A binder for this site on an Rrf2 family transcriptional regulator from Eubacteriales has to cover a chemically mixed surface. Aliphatic and aromatic side chains on the target's helices lie among charged residues and polar loops, and any polar group that loses its water on binding needs a new partner. Every structure and outcome described here was predicted by computation, and none was measured in an assay.

The target sequence was: MRISAKGRYAIAALLRMAQSGKDTVVNITRLSEGLGISRIYLEQVFSLLKRAQLVISTQGAQGGYRLAQQPAQIRVLDILRATDTALFEHPAQTLANDARDAQAALDLVENRLEESVEQALSALRLSDLLEEAARSGENYMFFI

The starting design, a 63-residue minibinder, was: HPPGELTPAERTRIRKQIAYLRDFLALFQRLLKEDPKHAAQYREAIRETKEEIASLEARLAAS

The predicted pose of the binder on its target:
């Protein structure tokens, strides 16, 4: 199981925005340059985040965004539901109609996996990611 | 509605999502040529978008 490119870029971008402060307007071109992500791709990611009300556009088409919620209120589940729809979709394949018992058993496995993923991602918040990044920064500062 | 079958509204929503993803696909395919500095990112996006479209198309065919 793997988080999609859109999901990974959304998490990275929102982390950078949270580090700048909730009320700080962040320029998408500077995010793009700092993260090494194509600006045009990041614009597509931000359109998804805006539609999910995780960010607010504050300068129209000029690429200024700020967080719409406090980092403690933003779940990783929310970010990935907005940007990584394949992660939460069931496979379209079904077994033959004669194998309904096997399909029911397979559905139990898929449901348990989905529930476990949703539980883990709902328990992890953008504020937790801030703390983890701060721990990594402390390690780097220790060597400088 | 019958278990495992898509309603007409669900089918319409899936078709709209496929159209949206095809627009993304075309954008990334163009950018692969126009912005080679990020080619690896565009190739990954293209692969993931194609996989998502295929999954949605399989859902339509199974119903």
């Amino acid at each position: 199981m793997r988080i999609s490119a859109k999901g990974r870029y959304a998490i990275a971008a929102l982390l950078r925005m949270a580090q700048s402060g909730k009320d700080t307007v962040v320029n998408i071109t500077r995010l793009s340059e700092g993260l090494g992500i194509s600006r045009i791709y990041l614009e597509q990611v931000f359109s998804l985040l805006k539609r999910a009300q995780l960010v607010i556009s504050t300068q129209g088409a000029q690429g200024g965004y700020r967080l719409a919620q406090q980092p403690a209120q933003i779940r990783v589940l929310d970010i990935l539901r907005a940007t990584d729809t394949a992660l939460f979709e069931h496979p379209a394949q079904t077994l033959a109609n004669d194998a309904r018992d096997a399909q029911a058993a397979l559905d139990l496995v898929e449901n348990r996996l989905e529930e476990s993923v949703e539980q883990a991602l709902s328990a992890l918040r953008l504020s937790d990611l801030l703390e983890e990044a701060a721990r990594s920064g402390e390690n780097y500062m220790f060597f400088i | 509605h019958p278990p495992g079958e898509l309603t007409p509204a669900e089918r319409t929503r899936i078709r709209k999502q496929i159209a949206y993803l095809r627009d993304f696909l075309a954008l990334f395919q163009r950018l692969l040529k126009e912005d080679p500095k990020h080619a690896a990112q565009y190739r990954e996006a293209i692969r993931e978008t194609k996989e998502e479209i295929a999954s949605l198309e399989a859902r339509l065919a199974a119903s």

The binder's first helix laid Phe24, Leu27, Phe28 and Leu31 against the target's Ile40, Tyr41 and Gln44. Its connecting loop and second helix supplied mostly polar side chains. Each variant was made from the running best, initially this design, and compared with it.

## Variant 1: positions 44, 45 and 58

Changing glutamate 44 to arginine, alanine 45 to leucine and alanine 58 to glycine sent computed binding sharply down. On the second helix, Glu44 had formed a salt bridge with the target's Arg8, Ala45 had rested against the target's Tyr41, and Ala58 had made no lasting contact. The variant could not be placed reliably. Charge repulsion and crowding were both plausible causes, but could not be separated.

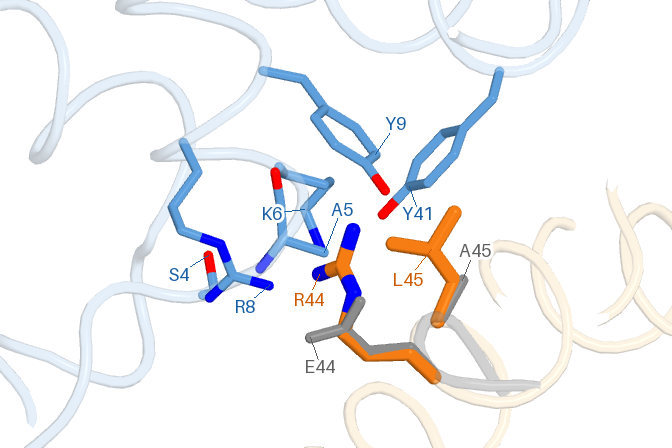
Glutamate 44 to arginine and alanine 45 to leucine, overlaid on the earlier pose, with old side chains gray, new ones orange and target residues, including Arg8 and Tyr41, blue. Only one of the repeated predictions is pictured each time, with dashes for its possible hydrogen bonds; the text follows the consensus of the predictions, so the two can differ.

## Variant 2: positions 41, 44 and 58

With glutamine 41 to serine, glutamate 44 to aspartate and alanine 58 to isoleucine, computed binding again went far down. The binder's Gln41 had hydrogen-bonded to the target backbone at Gly36 and Ser38. No dependable complex emerged, but serine and aspartate are shorter than the residues they replaced and may have fallen short of that backbone and of the target's Arg8.

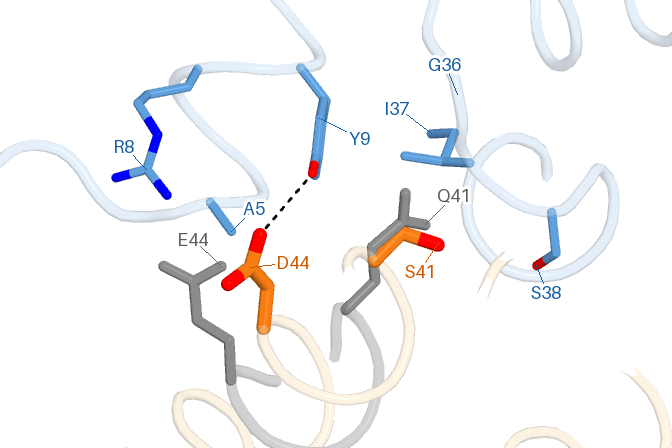
Glutamine 41 to serine and glutamate 44 to aspartate, near the target's Arg8, Gly36, Ile37 and Ser38.

## Variant 3: position 45

Alanine 45 to glutamate, made alone, brought computed binding steeply down. A methyl group lying against the target's Tyr41 became a longer, charged side chain, and the binding geometry became uncertain. The carboxylate probably lacked room, or was costly to strip of water beside the ring.

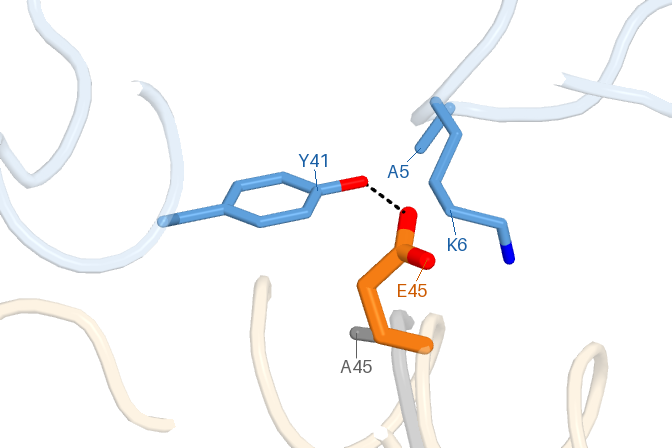
Alanine 45 to glutamate, with the target's Ala5, Lys6 and Tyr41.

## Variant 4: positions 20, 27 and 41

Tyrosine 20 to isoleucine, leucine 27 to histidine and glutamine 41 to asparagine together took computed binding a long way down. On the first helix, Tyr20 had grazed the target's Leu48, while Leu27 had covered the target's Ile40 and Gln44. Histidine may have suited that packing poorly, and asparagine, one methylene shorter than glutamine, may have missed the target backbone. With no trustworthy structure, neither idea could be checked.

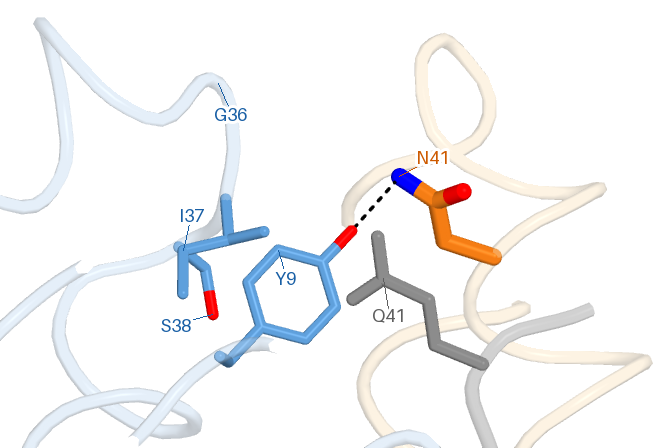
Glutamine 41 to asparagine, beside the target's Tyr9, Gly36, Ile37 and Ser38.

## Variant 5: positions 2, 45 and 55

This variant combined proline 2 to asparagine, alanine 45 to glycine and serine 55 to glycine, and computed binding went up. Binder position 2 still had no stable partner, position 55 still brushed the target's Glu89, and position 45 now only skimmed the target's Tyr41. These contacts did not explain the gain, particularly as glycine usually destabilizes a helix. All three substitutions passed into the running best.

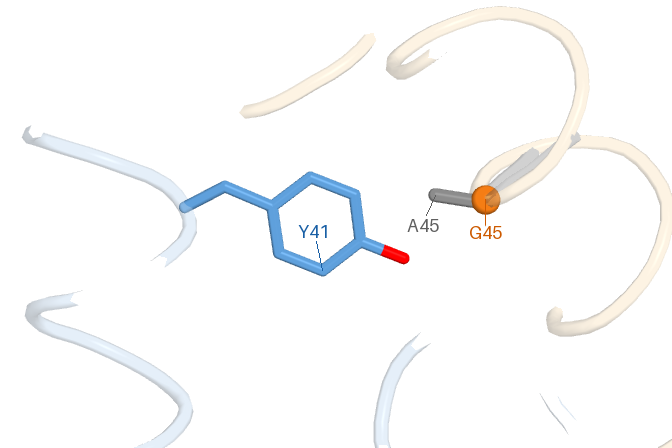
Alanine 45 to glycine, next to the target's Tyr41.

## Variant 6: positions 28, 38 and 56

After phenylalanine 28 to tyrosine, histidine 38 to leucine and leucine 56 to histidine, computed binding went down heavily. The binder's Phe28 had lain against the target's Tyr41, its loop residue His38 against the target's Ser38, and its Leu56 just within reach of the target's Glu89. No reliable arrangement was found. An added hydroxyl in a packed region or the loss of a polar loop residue could each have contributed.

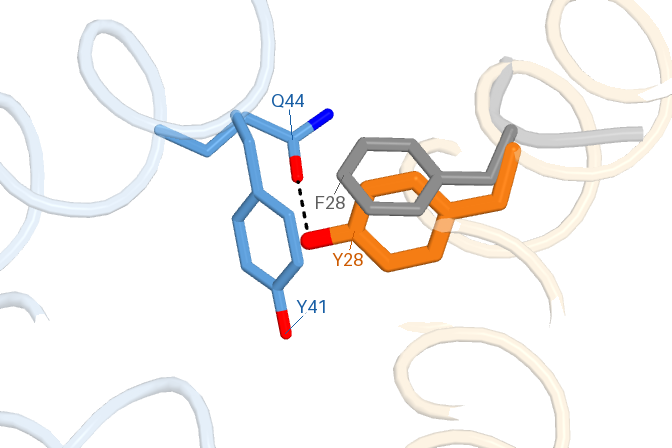
Phenylalanine 28 to tyrosine, with the target's Tyr41 and Gln44.

## Variant 7: position 48

Glutamate 48 to arginine drove computed binding far down. From the second helix, Glu48 had sat against the target's Ser4 and Ala5 and hydrogen-bonded to the backbone of the latter. A carboxylate can accept a hydrogen bond from a backbone amide at the start of a helix, whereas arginine's side chain cannot. That difference, along with nearby positive charge on the target, probably explained why the variant had no well-defined placement.

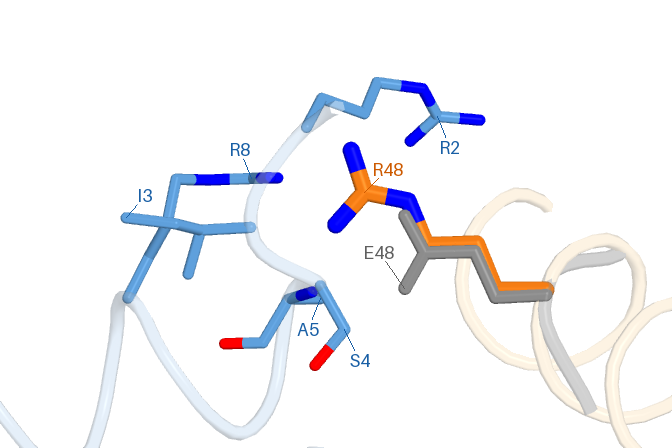
Glutamate 48 to arginine, overlaid on the earlier pose, near the target's Arg2, Ser4, Ala5 and Arg8.

## Variant 8: position 21

On changing leucine 21 to glutamine, computed binding went down. Both side chains made only glancing contact with the target's Lys6, so the interface offered no clear reason. Leucine may have helped to support the binder's own fold.

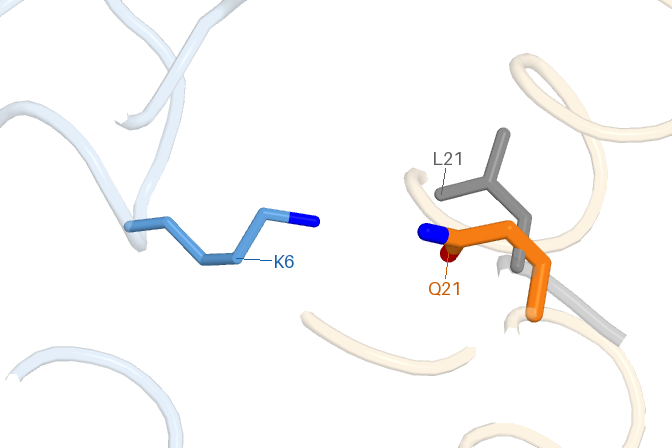
Leucine 21 to glutamine, beside the target's Lys6.

## Variant 9: position 38

Histidine 38 to arginine pushed computed binding sharply down. The histidine had fitted against the target's Ser38, and its replacement left the complex poorly defined. A long, positively charged chain was apparently a poor substitute for the compact, largely neutral ring.

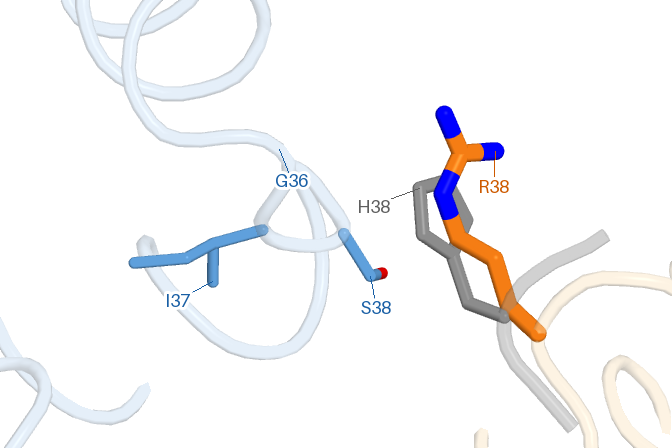
Histidine 38 to arginine, with the target's Gly36, Ile37 and Ser38.

## Variant 10: position 45

With glycine 45 to isoleucine, computed binding went down by a wide margin. Glycine had lightly touched the target's Tyr41, whereas the isoleucine variant could not be positioned with confidence. Since a hydrophobic residue had now fared poorly here, as glutamate had, size seemed the likeliest common cause.

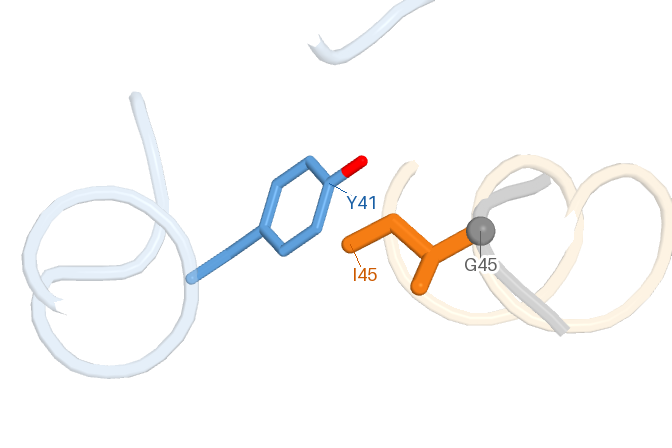
Glycine 45 to isoleucine, next to the target's Tyr41.

## Variant 11: position 31

Leucine 31 to methionine moved computed binding up, and the variant became the running best. This first-helix position kept its contact with the target's Ile40, and the binder's Leu27 regained contact with that same residue. Methionine is hydrophobic but unbranched, and its flexibility may have let both side chains settle around the isoleucine.

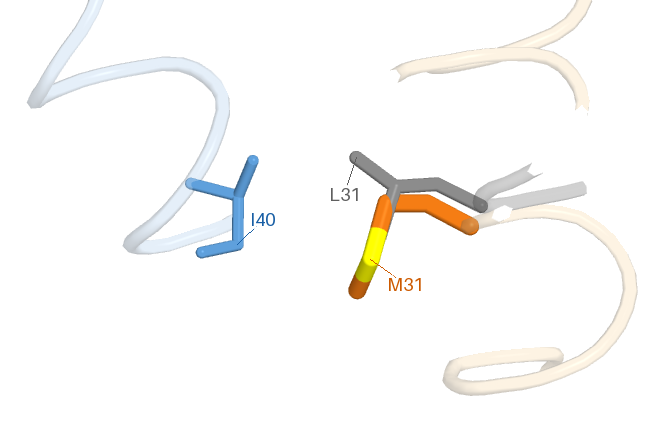
Leucine 31 to methionine, beside the target's Ile40.

## Variant 12: position 15

Arginine 15 to glutamate left computed binding essentially unchanged. Neither residue at this first-helix position engaged the target consistently, which probably explained why even a charge reversal was tolerated. The substitution was not kept.

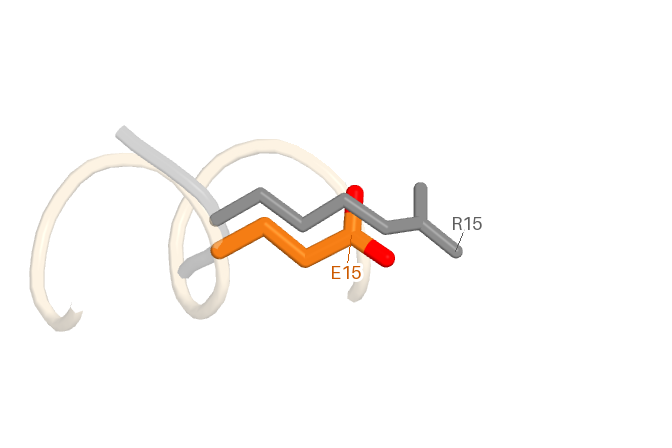
Arginine 15 to glutamate, with no target residue near enough to be drawn.

## Variant 13: position 28

Changing phenylalanine 28 to methionine brought computed binding up, and the substitution was carried forward. Methionine preserved the contact with the target's Tyr41, so an aromatic partner was not required there. Elsewhere, the binder's Leu56 came to rest against the target's Glu89, while the binder's Glu52 lost a salt bridge to the target's Lys6. The more pliable side chain may have allowed the helices to seat a little differently.

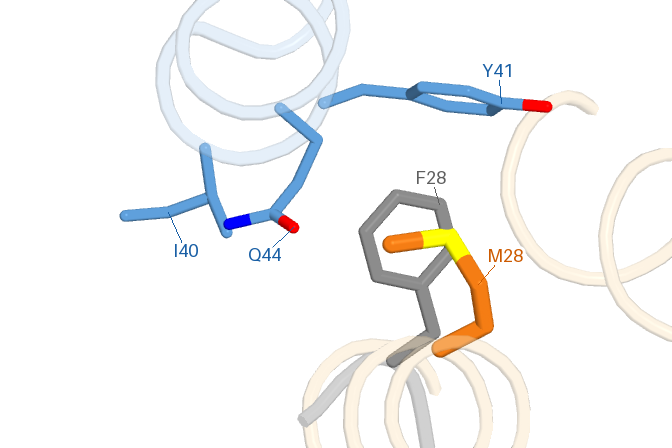
Phenylalanine 28 to methionine, with the target's Ile40, Tyr41 and Gln44.

## Variant 14: position 38

Histidine 38 to lysine sent computed binding far down. Lysine still met the target's Ser38 and also reached its Ile37, but contacts shifted across the interface. Among other changes, the binder's Phe24 and Gln41 lost their packing against the target's Lys6 and Tyr41 respectively, while the binder's Glu52 recovered its salt bridge. This exchange did not obviously account for so large a loss, although the result matched that for arginine and suggested that long cations suit this loop poorly.

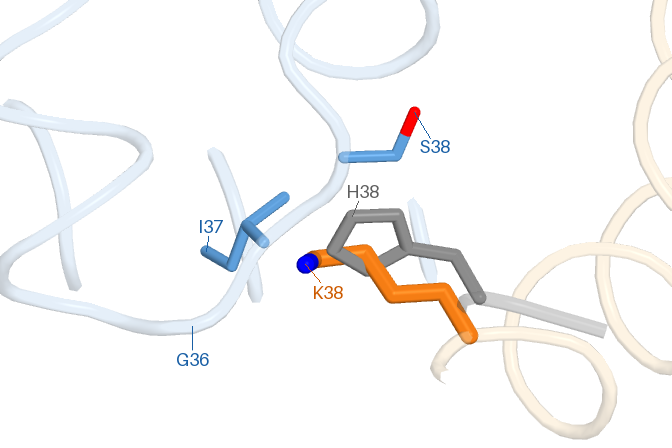
Histidine 38 to lysine, near the target's Gly36, Ile37 and Ser38.

## Variant 15: position 45

Returning glycine 45 to alanine held computed binding about level, and the running best kept glycine. The methyl group restored fuller contact with the target's Tyr41 without evident benefit. Either small residue therefore seemed acceptable, which cautioned against crediting this glycine with the gain in variant 5.

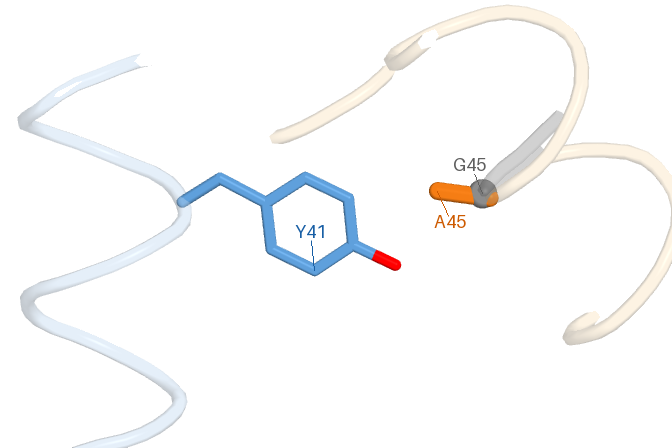
Glycine 45 to alanine, beside the target's Tyr41.

## Variant 16: positions 13, 42 and 59

Arginine 13 to glutamate, tyrosine 42 to histidine and arginine 59 to alanine together took computed binding steeply down. Both arginines, one on each helix, had formed salt bridges with the target's Glu89. Arg59 had also hydrogen-bonded to the backbone of the target's His90 and lain against His90 and Ala92. Neither replacement held a contact, whereas the binder's His42 kept the hydrogen bond to the target's Ser38 and added packing against its Ile40. Loss of the arginines was thus the likelier cause, although no variant isolated it.

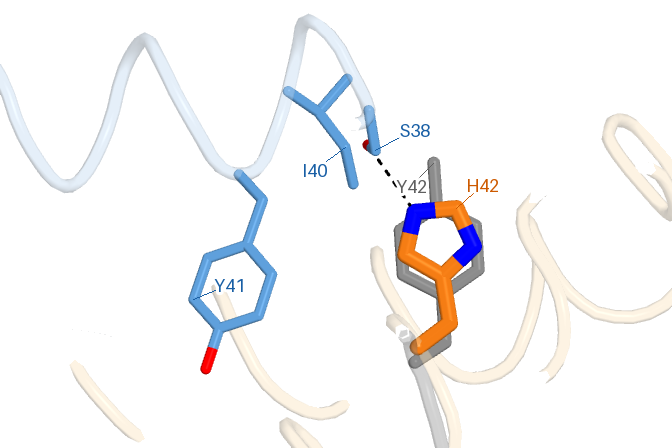
Tyrosine 42 to histidine, with the target's Ser38, Ile40 and Tyr41.

## The resulting design and the preferences of the site

The best design overall was variant 13, whose computed binding was far above that of the start and whose interface was predicted with confidence. It carried proline 2 to asparagine, phenylalanine 28 to methionine, leucine 31 to methionine, alanine 45 to glycine and serine 55 to glycine.

Its sequence was: HNPGELTPAERTRIRKQIAYLRDFLALMQRMLKEDPKHAAQYREGIRETKEEIAGLEARLAAS

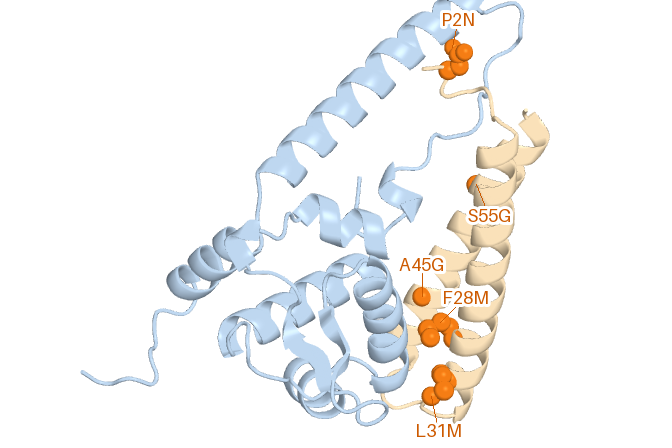
The whole final complex, with the target pale blue, the binder pale orange and the side chains that differ from the start as orange spheres.

The predictions favored a hydrophobic face on the first helix over the target's Ile40, Tyr41 and Gln44, with flexible methionines at binder positions 28 and 31 alongside Phe24 and Leu27. Single substitutions also supported histidine at position 38, glutamate at 48, leucine at 21 and a residue as small as glycine or alanine at 45.

Other preferences rested on modelled contacts and combined substitutions, and were less certain. These were Gln41 and Tyr42 for hydrogen bonds to the target loop around Ser38, Glu44 opposite the target's Arg8, and Arg13 and Arg59 opposite its Glu89. The binder's Gln17 and Glu52 hydrogen-bonded to the target's Thr85 but were never varied. The changes most clearly disfavored by the predictions were bulk at position 45, a long cation at 38 and charge reversal at 48.